Designing a nanobody against a GCN5-related N-acetyltransferase

The target is a GCN5-related N-acetyltransferase from Alteromonadales: MNIVETERLSIREITKEDAQALASVLADPIVMKYSTVGVHSKAQIMNYIGNCQQQYELHGYGHWAIYNSLSGEFVGVCGLNKHDLDAIDVIHINYRLAANQQGKGYAVESTLGLLGFAKNSLKIDVVYALIEPENTSSVNVVNRTGFEFVKSSLFRGFKIDVYHVVL

The starting nanobody, numbered sequentially rather than by an antibody scheme: QWQLVESGGGLVQAGGSLRLSCTASGFDFSDNSAGWYRQTAGNEREWVAWIKSNGRTAYADSVKGRFTISRDNAKNTVYLQMNSLKPEDTAVYYCAADFDGGSPIASFEYWGQGTPVTVSS

All structures and binding effects described here are computed predictions, not measurements.

1. How do S33T, W50Q, F99Y and E109Q together alter the binder's interaction with the target? Result: the predicted interaction is greatly diminished, so the starting design remains the running best. Originally, binder Trp50 rests against target Arg156 and Phe158, while binder Glu109 forms a salt bridge with that arginine. The glutamines remove an aromatic surface and a negative charge, plausibly costly losses, but the variant cannot be placed reliably on the target.

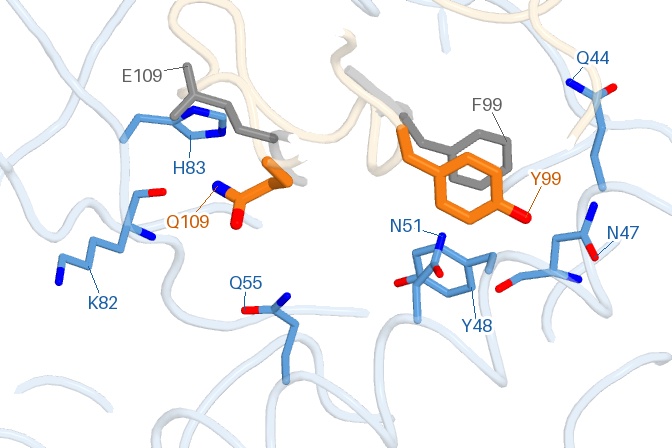
F99Y and E109Q overlaid on the earlier pose, with old side chains gray, new ones orange, and target residues including Tyr48 and His83 blue. The close-ups each come from a single predicted structure, whose polar contacts are dashed; some don't hold up in repeat predictions, and the text doesn't count them.

2. In which direction do A58N, G102Y and I105F move binding? Result: downward, as predicted binding deteriorates. In the running best, binder Ala58 touches target Gly157 and Phe158, binder Gly102 grazes target Arg96, and binder Ile105 meets target Leu130 and Phe155. Each replacement is larger, but without a dependable model of the complex, the cause is unclear.

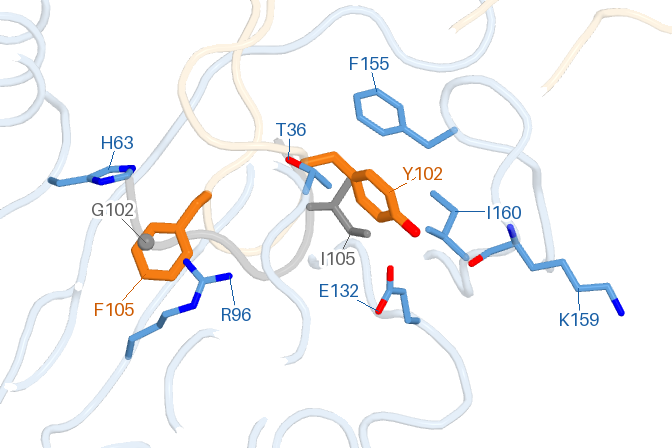
I105F and G102Y overlaid on the earlier pose, with target Arg96, Glu132 and Phe155.

3. Is binding enhanced by F108N? Result: no, predicted binding is essentially unaltered, and Phe108 stays. Its ring lies against target Tyr48, Asn51, Cys52, Gln55 and His63, whereas asparagine hydrogen-bonds to Asn51. New hydrogen bonds from binder Ser103 to target Tyr95, Asn135 and Ser138 may offset the lost packing.

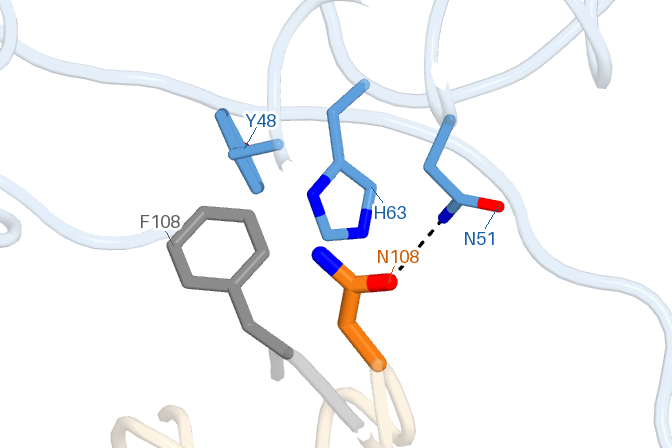
F108N with target Tyr48, Asn51 and His63, the old binder overlaid on the new pose.

4. Is the combination S33H, F99Y, G101I and G102W affinity-enhancing, affinity-reducing or neutral? Result: affinity-reducing, by prediction. Both glycines, in the binder's CDR3 loop, only brush target Arg96. Bulky replacements might crowd or stiffen the loop, though no trustworthy pose emerges to show this.

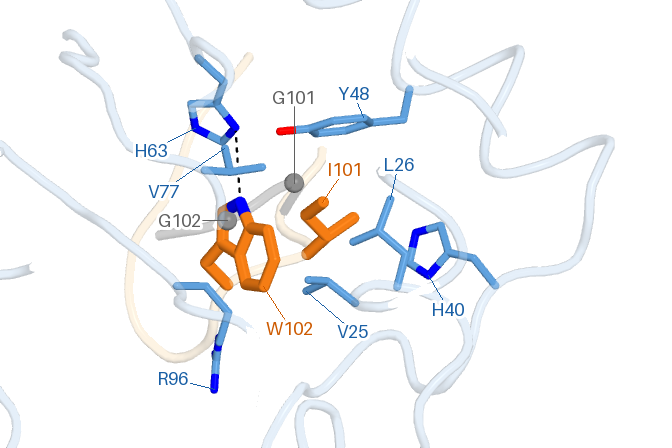
G102W and G101I with target Tyr48, His63, Val77 and Arg96.

5. Is the A58N, P104K, I105F variant a weaker or stronger partner? Result: stronger, the prediction suggests, and it becomes the running best. The pose shifts. Where binder Pro104 made only glancing contacts, Lys104 pairs its positive charge with target Glu132. Binder Phe105 keeps isoleucine's neighbours, adds target Glu132 and Ile160, and hydrogen-bonds through its backbone to target His92. Binder Asn58 trades alanine's packing for a hydrogen bond to the backbone of target Arg156. Two of these changes also appear in variant 2, so a losing combination need not condemn its parts.

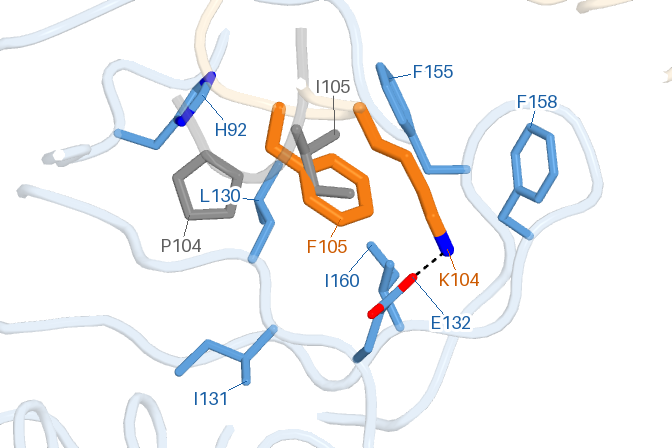
I105F and P104K with target His92, Glu132, Phe155 and Ile160.

6. How do D28T, K52L, F99Y and G102Y alter the interaction? Result: the predicted interaction is greatly enhanced, and all four changes carry forward. Binder Gly102 has no lasting contact, but Tyr102 nestles among target Met32, His63, Val77, Asn94, Tyr95 and Arg96, with hydrogen bonds to Ser35, Asn94 and Arg96. A ring with a polar tip suits such mixed surroundings. Binder Leu52 adds target Thr36 to lysine's contact with Phe158, binder Tyr99 keeps only target Asn51, and position 28 stays uninvolved. Tyr102 looks the likeliest contributor, but it is not tested alone, and its presence in variant 2 suggests that context matters.

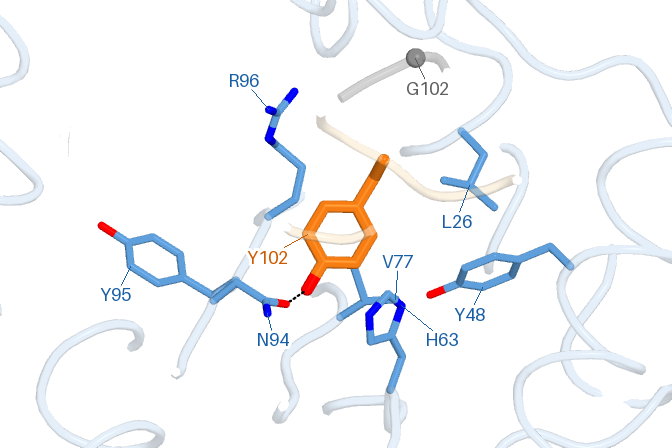
G102Y with target His63, Val77, Asn94 and Arg96, the old binder overlaid on the new pose.

7. Which way does binding move with Y99F, Y102M, A106Q and E109L? Result: sharply downward in the prediction. No reliable pose is found. Methionine lacks the ring and hydroxyl of binder Tyr102, and leucine cannot reproduce the salt bridge from binder Glu109 to target Arg156, so either loss may contribute.

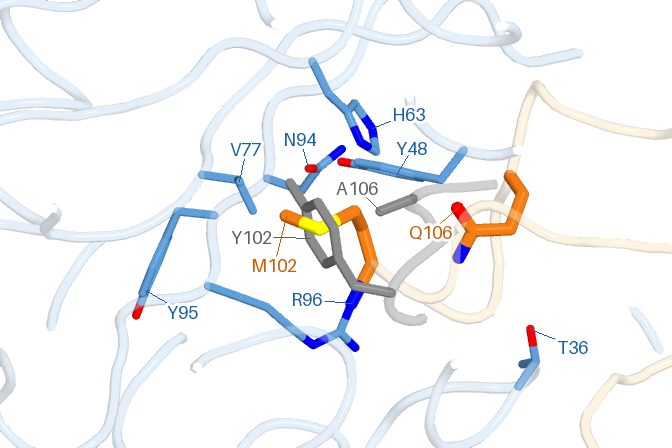
Y102M and A106Q with target His63, Val77, Asn94 and Arg96.

8. Do D98Y, D100Y and S107N enhance binding? Result: no, predicted binding is greatly diminished. Binder Tyr98 merely leans on target Arg156, where aspartate forms a salt bridge. Binder Tyr100 touches target Val37, giving up aspartate's hydrogen bonds to target His40 and Tyr48. Binder Asn107 swaps serine's backbone bond to target His83 for a hydrogen bond to Arg156, apparently too little to compensate.

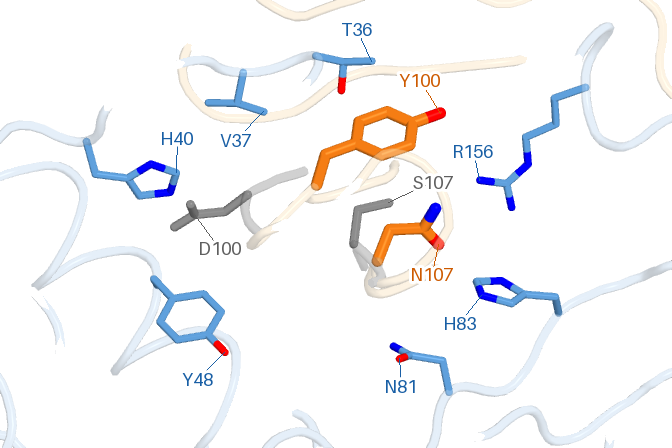
D100Y and S107N with target Val37, His40, Asn81 and Arg156.

9. Is D98Y alone affinity-enhancing, affinity-reducing or neutral? Result: strongly affinity-reducing, as modelled. Packing again replaces the salt bridge to target Arg156, and binder Tyr37 also loses its hydrogen bond to that arginine. This single change suffices for a large loss, suggesting that position 98 needs its compact, negatively charged side chain.

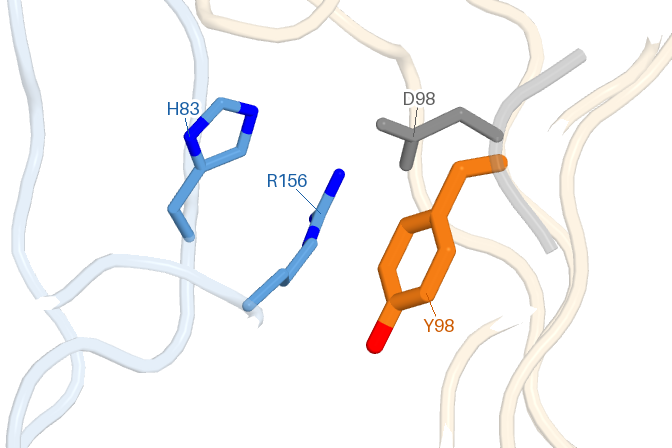
D98Y with target His83 and Arg156.

10. Do A106L, S107K and E109Q make a weaker or stronger partner? Result: a far weaker one is predicted. In the running best, binder Ala106 sits against target Asn94, and the backbone of binder Ser107 bonds to target Asn81 and His83. Larger residues may not fit, and Gln109 lacks the charge that pairs with target Arg156, but the variant's placement is too uncertain to tell.

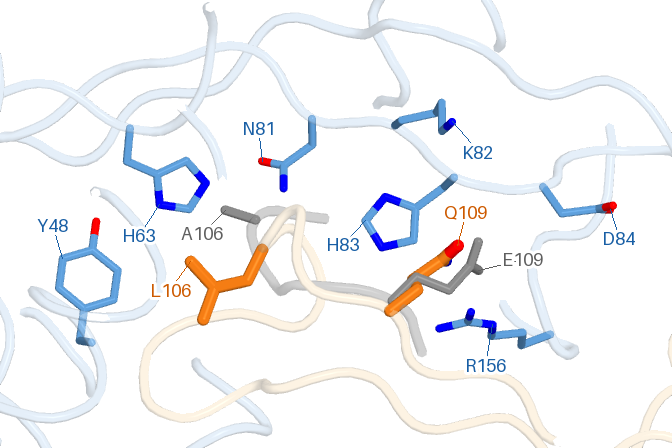
E109Q and A106L overlaid on the earlier pose, with target His63, His83, Asp84 and Arg156.

11. What does E109T do to the interaction? Result: the predicted interaction is greatly diminished. Binder Glu109 touches target His83, bonds to the backbone of target Asp84 and forms a salt bridge with target Arg156. The shorter, neutral threonine hydrogen-bonds to His83 and Arg156, so polarity alone seems no substitute for glutamate's charge and reach.

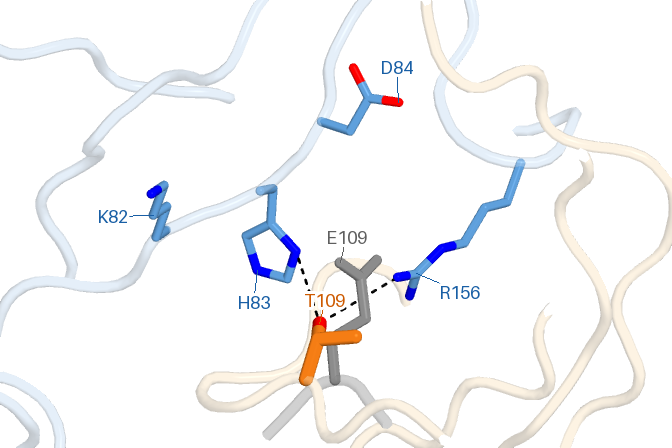
E109T with target Lys82, His83, Asp84 and Arg156.

12. In which direction do S53D, S103N and Y110K shift binding? Result: steeply downward, by prediction. Binder Asp53 still bonds to the backbone of target Thr36, and binder Asn103 gains contact with target Asn94. However, binder Lys110 loses tyrosine's hydrogen bond to target Asn51, and binder Glu109 and Trp111 both release target Asp84. These losses may explain the drop, though no single change is isolated.

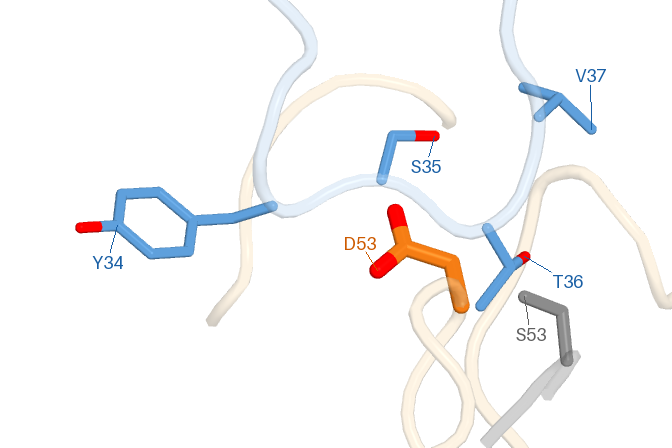
S53D with target Tyr34, Ser35, Thr36 and Val37.

13. Is binding enhanced by S53N, D98H, Y99R and Y110F? Result: no, computed binding is greatly diminished. The variant has no dependable pose. Removing the charge of binder Asp98 opposite target Arg156 is a plausible cause, as in variant 9, but the other changes may also contribute.

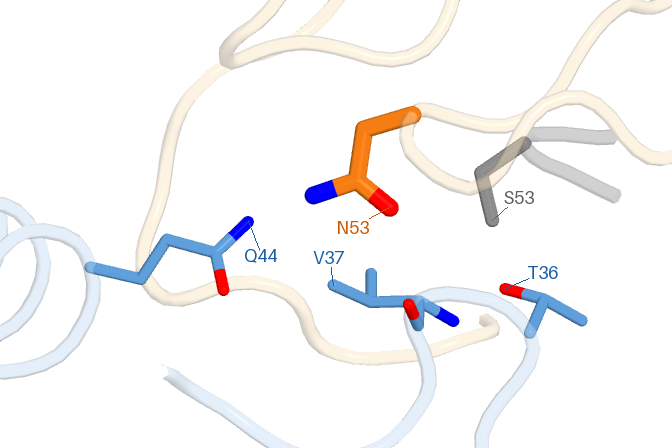
S53N with target Thr36, Val37 and Gln44.

14. Is S107G affinity-enhancing, affinity-reducing or neutral? Result: affinity-enhancing in the prediction, making this the running best. Binder Gly107 only skims target Asn81 and His83, to which serine's backbone bonds, while binder Phe105 gains contact with target Phe158. The contacts at position 107 do not explain the gain; glycine's flexibility may let the loop settle better.

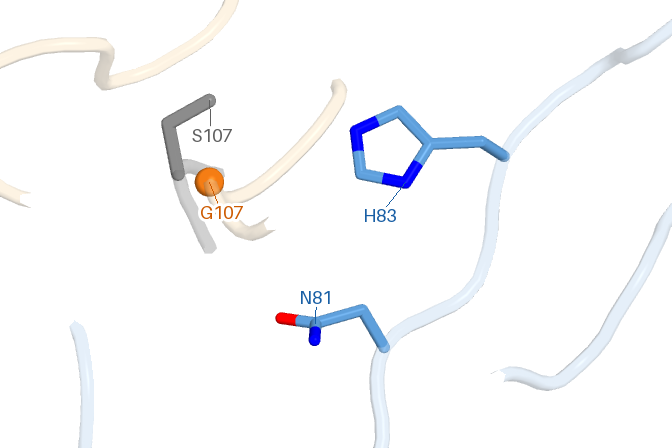
S107G with target Asn81 and His83.

15. Is the L52M variant a weaker or stronger partner? Result: apparently neither, as modelled, so Leu52 stays. Both binder side chains lie against target Phe158, and methionine also reaches target Thr36. The two similarly sized hydrophobic residues seem interchangeable here.

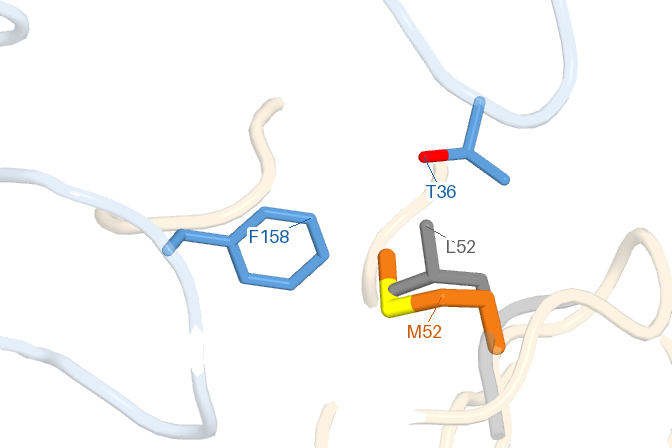
L52M with target Thr36 and Phe158.

The overall best is variant 14, carrying D28T, K52L, A58N, F99Y, G102Y, P104K, I105F and S107G, and predicted to bind far better than the start: QWQLVESGGGLVQAGGSLRLSCTASGFTFSDNSAGWYRQTAGNEREWVAWILSNGRTNYADSVKGRFTISRDNAKNTVYLQMNSLKPEDTAVYYCAADYDGYSKFAGFEYWGQGTPVTVSS

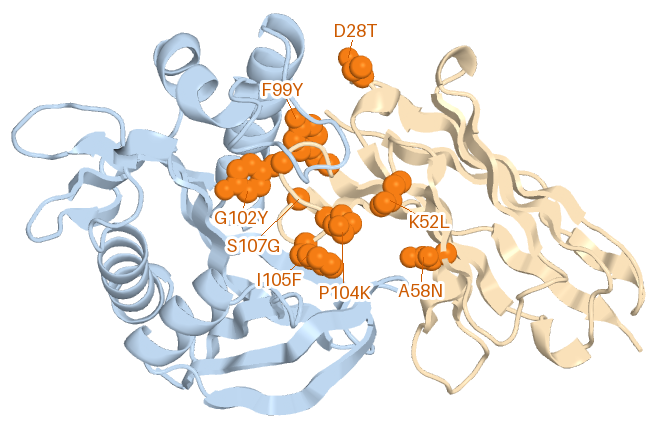
The final complex, with the target pale blue, the binder pale orange and the changed side chains as orange spheres.

The predictions favor a binder whose CDR3 carries most of the interface. The clearest preference is for acidic side chains at binder positions 98 and 109, both paired with target Arg156, which binder Tyr37, Trp47, Trp50 and Asn58 also surround. Combined changes support tyrosine at 102 among target His63, Val77 and Asn94, lysine at 104 opposite target Glu132, and phenylalanine at 105 against target Phe155, Phe158 and Ile160. Glycine is favored at binder position 107, while 52 tolerates methionine and 108, in the starting design, tolerates asparagine. The predictions argue against replacing either acidic residue, even with one that keeps contact, and, less certainly, against removing binder Trp50 or Tyr102 or adding bulk at 106 and 107.